Minibinder variants against the growth inhibitor PemK

The starting design was a helical minibinder of 94 residues, modelled against the growth inhibitor PemK from Actinomycetes. Every structure and binding outcome here was computed, and nothing was measured.

Target sequence: MPEHRAYPGDYPTMPTVSYAPIDDAQPDPGEVAWAWIAYEDDPTRGKTRPSMIIGRDDAWLLGLPMTSKDHDRDEAQEARENRFWYDIGTGPWDPEGRSSEVRLNRIVRIHPDDVVHRSARIDRAIFDAVITAMRAYY

Starting design: DYELVRKFYEELKAIGDDPEKILEYVKKNVTEKNLRLMKDAVFHAELEATGGDEMDPEEVEEKYGFDFEKPREAKSAEELIEFMADYARKRAAQ

Co-folded model of the target and the binder:
Amino acid sequence: MPEHRAYPGDYPTMPTVSYAPIDDAQPDPGEVAWAWIAYEDDPTRGKTRPSMIIGRDDAWLLGLPMTSKDHDRDEAQEARENRFWYDIGTGPWDPEGRSSEVRLNRIVRIHPDDVVHRSARIDRAIFDAVITAMRAYY
Amino acid sequence: DYELVRKFYEELKAIGDDPEKILEYVKKNVTEKNLRLMKDAVFHAELEATGGDEMDPEEVEEKYGFDFEKPREAKSAEELIEFMADYARKRAAQ
């Protein structure tokens, strides 16, 4: 639970996107960050989850929520619930080697002070593919 | 470096939920150059060793006392070692 910040809401439009994974003190676009993410159906609650950082809105990072690929997940049922995912395969952001998916149609705001952990960067080609795919929803 | 963080992760995972052995591994292997990769491997390995697939960091922290934010705050190899030593001491007490 965020300590002293109310969640200002999801970002409603296509933001200015960048790829700048710089080895500095702050999470950068192109990296995976673990941070508290509000539940979509109850934004007063949430869990710390990984997100692909795609940009900024003033003090806030903008990210796309990530999850491990679920063998039982039904893409058609997810689509009926207005949830669209992009399979990004495996990479250093999950050293167990599980495939991951990125949520295309939900842009979350993350305050940098609420980031629990910076994980590995997303490869540029994968990042660009996700950005291309998400444009259909904005 | 994907191969290096995976190597650290695999070796830490093989140790499992043994904070003293995890501490010894970190002390032996961490350098200022690999600090970020070691922090990443520790994060993932500890989450896996204590929570598996079903628990998020908050649930693991509540049950096992591992503060997942503290490794992020470490700015040097020495600070990471100090965090891991504190964790090992807390676990040994309970």

Binder helix 1 lay along a target loop, with Y2, R6, Y9 and K13 facing the stretch from target G91 to E96. Helix 3 crossed the target's strands, setting D40, F43, H44 and L47 against the surface around target W34 and H117. Helix 4 and the loop before it reached target K47 and T48, and helix 5 met target V115 and V116. This design was the first reference, and each trial was built from and compared with the reference of the moment.

Trial 1 made R6->V and K13->R. R6 had hydrogen-bonded to the backbone of target P95, and K13 had formed a salt bridge with target E96. When the pair was introduced, the predicted complex was far weaker. The variant could not be placed reliably. Valine cannot donate a side-chain hydrogen bond and arginine presents its charge differently from lysine, so either edit may have contributed.

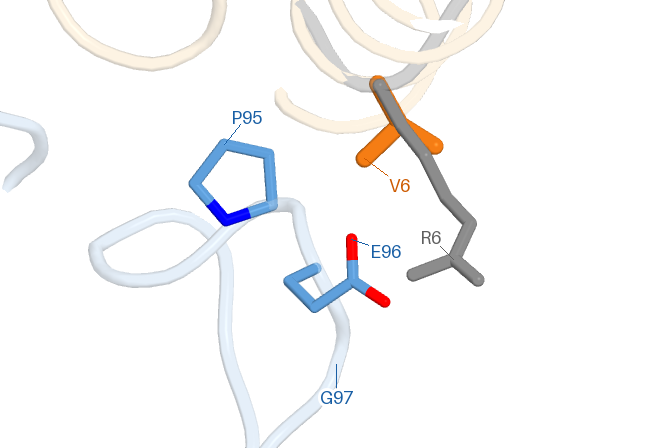
R6->V near target P95, E96 and G97, laid onto the reference pose, with the old side chain gray, the new one orange and target residues blue. Dashes in these pictures mark polar contacts in a single prediction; the text follows the consensus of the predictions, so the two can differ.

Trial 2 made Y2->I and H44->E. Y2 had rested on target G91 and P92, while H44 had touched target W34 and P95 and hydrogen-bonded to S119. The computed call was far worse. No dependable pose emerged. Both edits removed rings, and glutamate probably suited the nonpolar tryptophan and proline surface poorly.

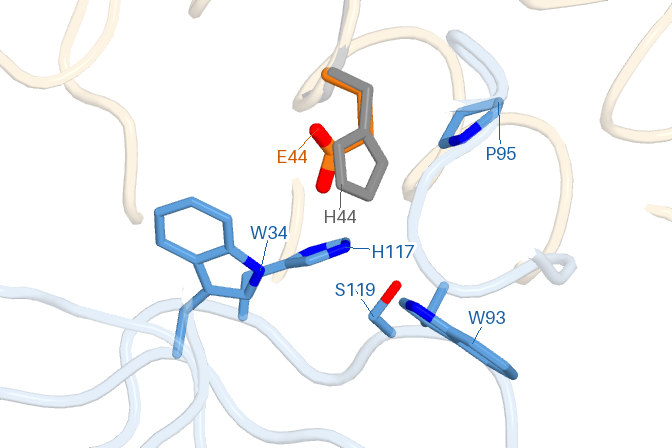
H44->E laid onto the reference pose, with target W34, W93, P95, H117 and S119.

Trial 3 made R36->Q and F43->M. R36 had formed salt bridges with target D23 and E31 and bonded to the S119 backbone, close to the like charge of target R118. F43 had lain against target W34 and H117. The variant was predicted to be far less able to bind. Its position was uncertain, so the costs of losing the charge and the ring could not be traced.

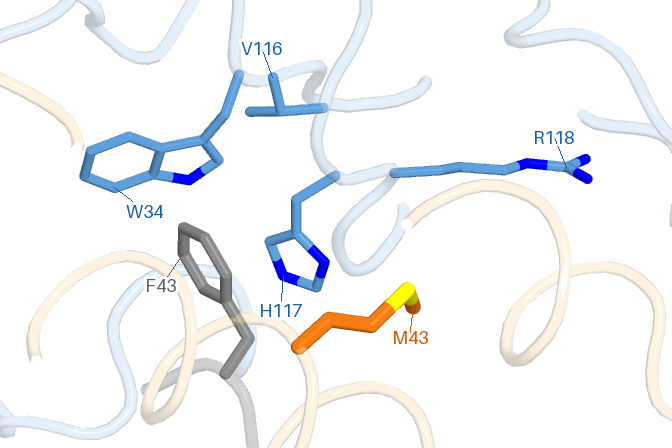
F43->M with target W34, V116, H117 and R118.

Trial 4 made Y9->K alone. Y9 had covered target P95 and E96 and hydrogen-bonded to the latter. With lysine introduced, the modelled complex was much weaker, and it had no trustworthy pose. Although lysine could in principle pair with the glutamate, a flexible charged chain apparently could not replace a broad ring on this loop.

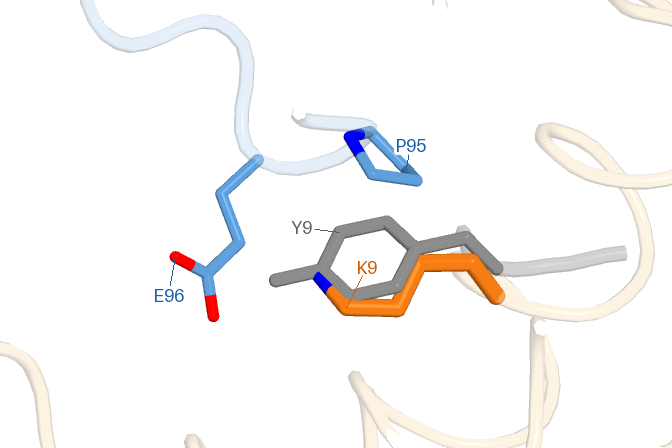
Y9->K with target P95 and E96.

Trial 5 made D40->S and R72->D. D40 had hydrogen-bonded to target H117 and S119. R72 had lain on target V115 and V116, bonding to the V115 backbone. The predicted call was far better, and the variant became the reference. D72 touched target H117 and hydrogen-bonded to it and to the R118 backbone, while S40 only grazed the target. Binder V5 and R6 gained packing on the target loop, and H44 lost its bond to target S119. Aspartate may have suited the region near target R118 better than arginine, and the small serine may have let helix 1 settle, but neither edit was tested alone.

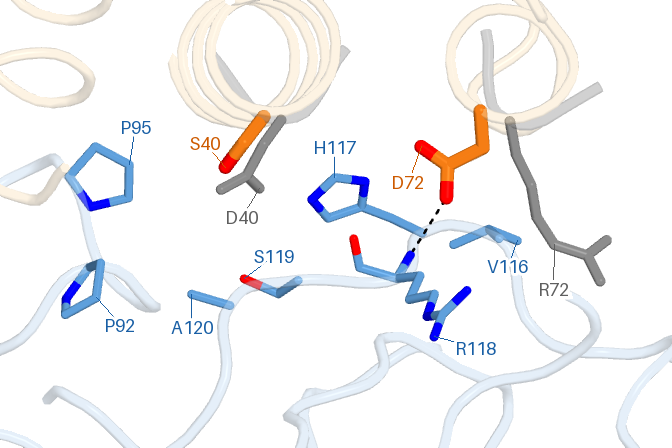
R72->D and D40->S with target P95, V116, H117, R118 and S119.

Trial 6 made F43->M and H44->L. F43 had contacted target W34, V116 and H117, and H44 had contacted target W34 and P95. The edits were expected to leave the binder much less able to bind. No reliable arrangement was found. Both replacements were hydrophobic, which suggested that this patch needed ring shape as well as nonpolar surface.

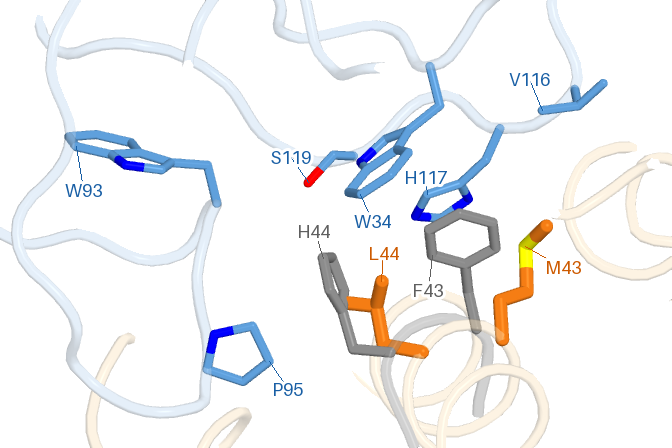
H44->L and F43->M with target W34, P95, V116 and H117.

Trial 7 made V5->L and E69->K. V5 had sat on target P92 and P95, and E69 on target V116. When both were introduced, the predicted complex was tighter, and the variant became the reference. Both positions kept their partners, and K69 added a hydrogen bond to the backbone of target D113. Binder S40 gained a bond to target H117 and L47 reached target T48, which binder M55 left, while R36 drew away from target R118 and S119. Leucine may have covered the prolines more fully, and lysine can donate to a backbone carbonyl where glutamate cannot.

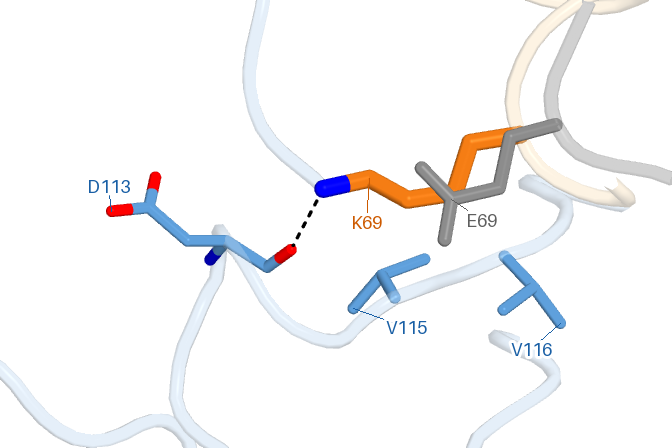
E69->K with target D113, V115 and V116.

Trial 8 made E54->H and D72->N. E54 had formed a salt bridge with target K47, and D72 had bonded to target H117 and the R118 backbone. The computed call was far worse. H54 scarcely reached the lysine, and N72 stayed against target H117 without either hydrogen bond. Asparagine is similar in size but a weaker acceptor than aspartate, a plausible cause, although two negative charges were removed together.

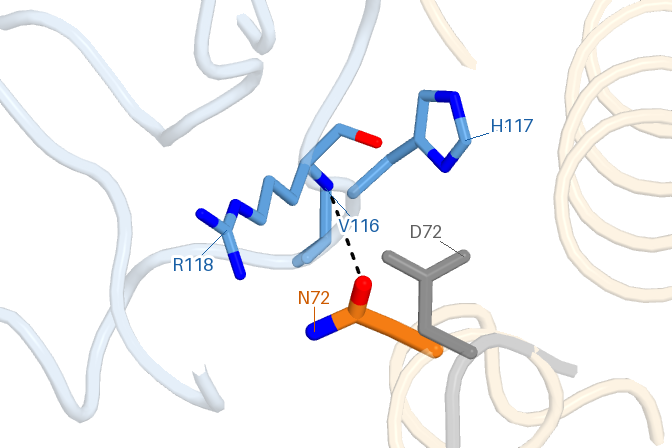
D72->N with target V116, H117 and R118.

Trial 9 made Y2->S and F68->N. Y2 had covered target G91 and P92, and F68 had leaned on target V116. The variant was predicted to be far less able to bind. The new side chains only brushed the target, and the pose shifted. Binder R6, F43 and L47 lost some packing, while E48 gained a salt bridge with target R98 and P57 met target T48. Small polar residues probably could not hold the nonpolar patches that the rings had covered.

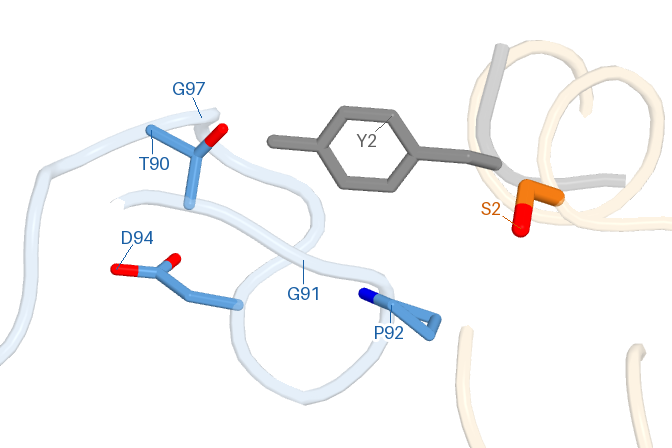
Y2->S with target T90, G91, P92, D94 and G97.

Trial 10 made L5->I and F43->G. L5 had touched target P92 and P95, and F43 had spanned target W34, V116 and H117. With these edits in place, the modelled complex was far weaker. The binder had no well-defined placement. Glycine likely left a cavity and loosened helix 3, though the different branching of isoleucine could also have mattered.

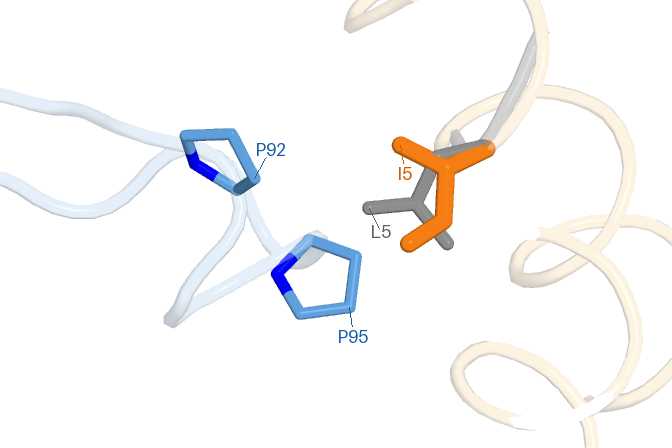
L5->I laid onto the reference pose, with target P92 and P95.

Trial 11 made D56->T, at a loop position that had rested against target W36. The predicted call was better, and the edit was carried into the reference. T56 touched the same tryptophan, so the contacts alone did not explain the gain. A neutral side chain with a methyl group may have been easier than a carboxylate to shield from water against the ring.

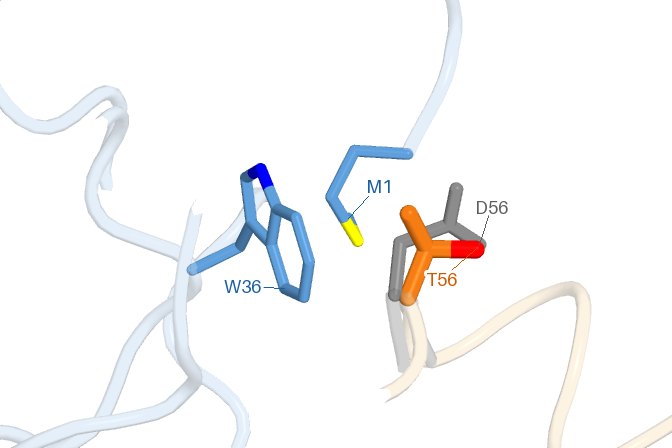
D56->T with target M1 and W36.

Trial 12 made F43->M and F68->W. Both phenylalanines had touched target V116, and F43 had also met target W34 and H117. The pair was expected to leave the binder far less able to bind. W68 stayed on the valine, but M43 kept only target H117. Binder L47, P57 and K69 lost packing, while H44 gained contact with target H117. Methionine may have underfilled the centre, or the larger tryptophan may have displaced its neighbours.

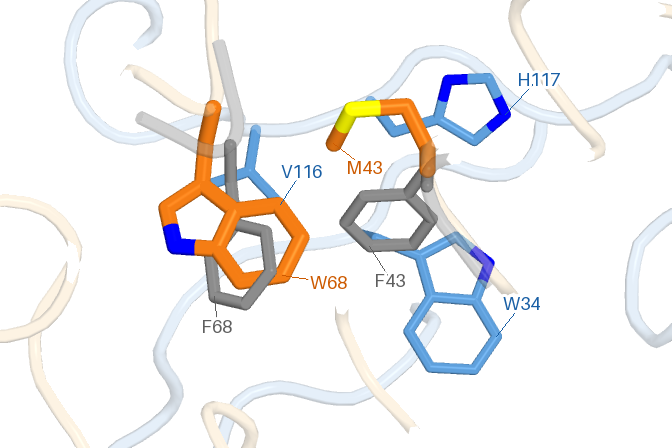
F43->M and F68->W with target W34, V116 and H117.

Trial 13 made R36->K and E54->M. By then R36 had only a glancing contact with target D23, while E54 still paired with target K47. When the edits were introduced, the predicted complex was about as tight as before, and the reference stood. K36 had no lasting contact, and M54 lay against the target lysine. The salt bridge seemed replaceable by packing, which pointed toward D72->N in trial 8 without proving it responsible.

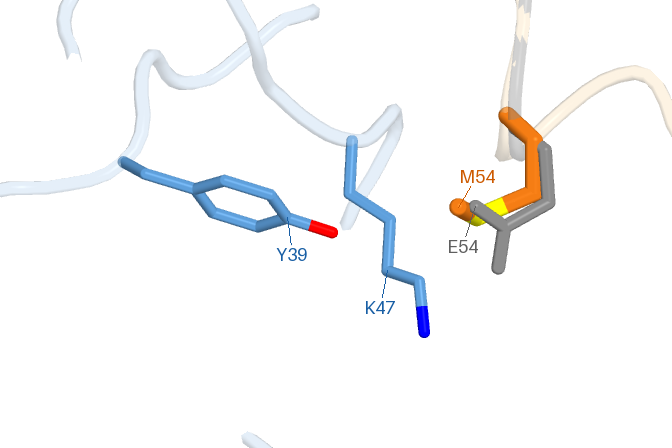
E54->M with target Y39 and K47.

Trial 14 made Y9->F. The tyrosine had lain over target P95 and E96, with a hydrogen bond to the glutamate. The computed call was no real difference, and Y9 was retained. F9 preserved the packing without the bond. Taken with the lysine variant, this suggested that the ring mattered much more than the hydroxyl.

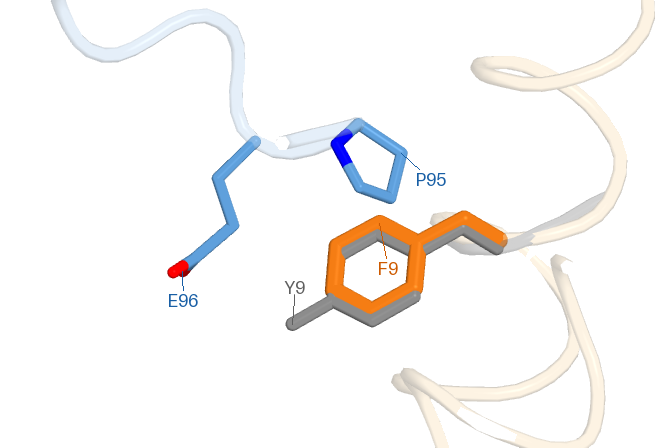
Y9->F with target P95 and E96.

Trial 15 made Y2->T and F43->M. Y2 had sat on target G91 and P92, and F43 on target W34, V116 and H117. The variant was predicted to be much less able to bind. T2 made no persistent contact, and M43 missed target W34. Binder R6 lost its bond to target P95, and P57 and K69 lost packing, although T56 reached target H4. Removing rings from separate patches probably loosened the interface broadly.

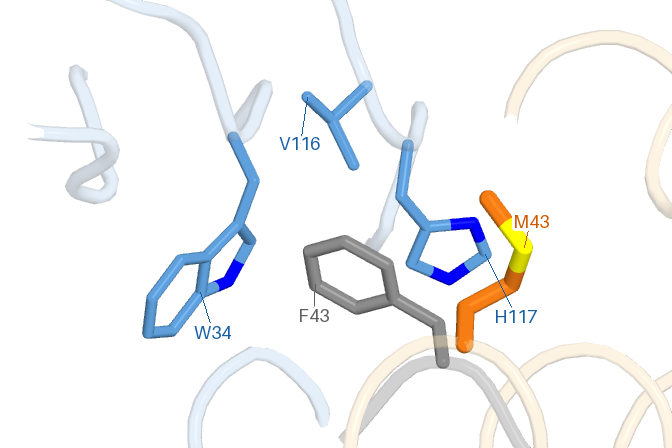
F43->M with target W34, V116 and H117.

Trial 16 made R6->K and E58->D. R6 had touched target P95 and bonded to the backbone there and at E96, whereas E58 had no stable partner. With both introduced, the modelled complex was little different in strength, and neither edit was kept. K6 retained the packing without the bonds, and D58 skimmed target P2 and H4. Binder E54 lost its salt bridge, but Y2 gained bonds to the backbone of target G91 and D94, which may have offset the losses.

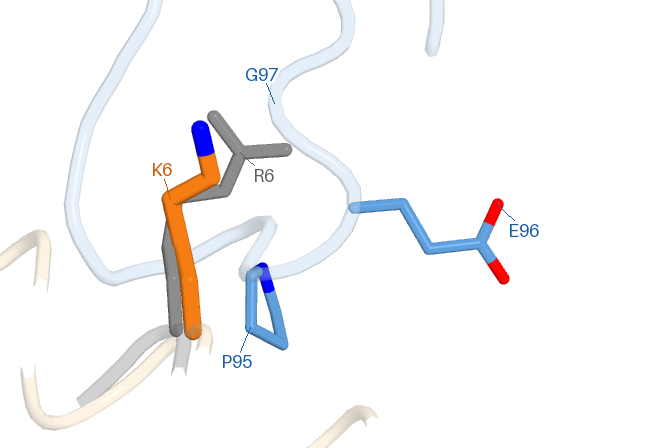
R6->K with target P95, E96 and G97.

Trial 17 made P71->Q in helix 5, where the proline had made no consistent target contact. The predicted call was about the same, leaving the reference unchanged. Q71 also stayed clear of the target, which probably explained the tolerance. Nearby, binder K69 moved its packing from target V116 to D113 and binder D72 picked up the valine, while L47 lost target T48.

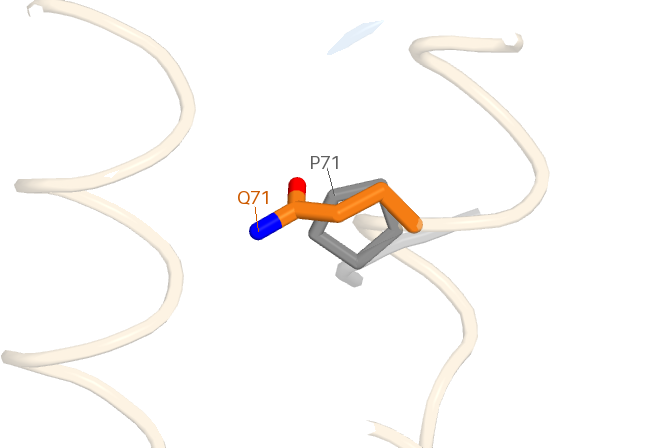
P71->Q, with no target residue close enough to draw.

Trial 18 made F43->L and P57->V. F43 had contacted target W34, V116 and H117, and P57 had contacted target W36 and V116. The edits were expected to leave the binder far less able to bind. L43 reached only target H117, and V57 lay on target T48 instead of its former partners. Leucine seemed unable to span the patch as the ring had, and losing proline may have reshaped the start of helix 4.

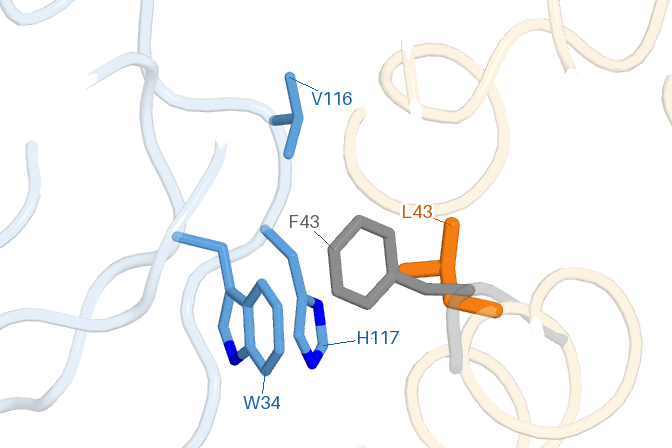
F43->L with target W34, V116 and H117.

The best design in the series was the trial 11 variant, carrying V5->L, D40->S, D56->T, E69->K and R72->D. It was predicted to bind far better than the start, and its interface was modelled with confidence.

Final design: DYELLRKFYEELKAIGDDPEKILEYVKKNVTEKNLRLMKSAVFHAELEATGGDEMTPEEVEEKYGFDFKKPDEAKSAEELIEFMADYARKRAAQ

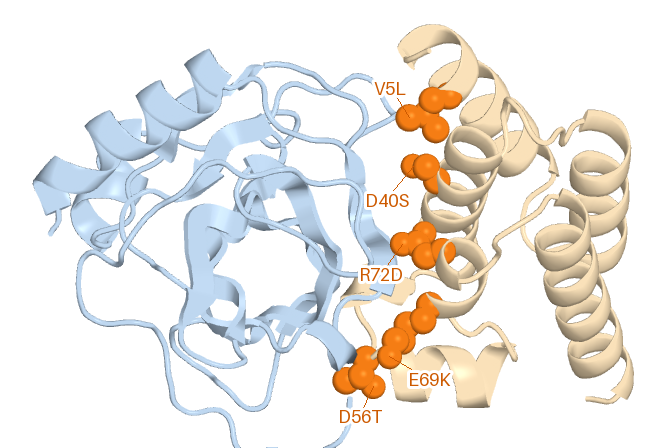
The whole final complex, with the target pale blue, the binder pale orange and side chains that differ from the start as orange spheres.

Overall, the predictions favored rings and nonpolar packing along the target loop from G91 to E96: tyrosine at binder position 2, leucine at 5, and tyrosine or phenylalanine at 9. Arginine or lysine served at 6, and binder K13 paired with target E96. On the target's W34, V116 and H117 surface they favored binder F43, flanked by H44, L47 and F68. Every variant that replaced F43 was predicted to be far worse, though each carried a second edit. Beside target W36 they preferred threonine to aspartate at binder position 56, the only gain isolated to one edit, with P57 next to it.

The favored polar arrangement was a small serine at binder position 40, an aspartate at 72 bonding to target H117 and the R118 backbone, and a lysine at 69 reaching the backbone of target D113. Binder positions 36, 54, 58 and 71 each tolerated a substitution in the final background. The predictions argued against lysine at 9 and, on the evidence of paired edits, against removing the rings at 2, 43, 44 and 68 or neutralizing the charge at 72.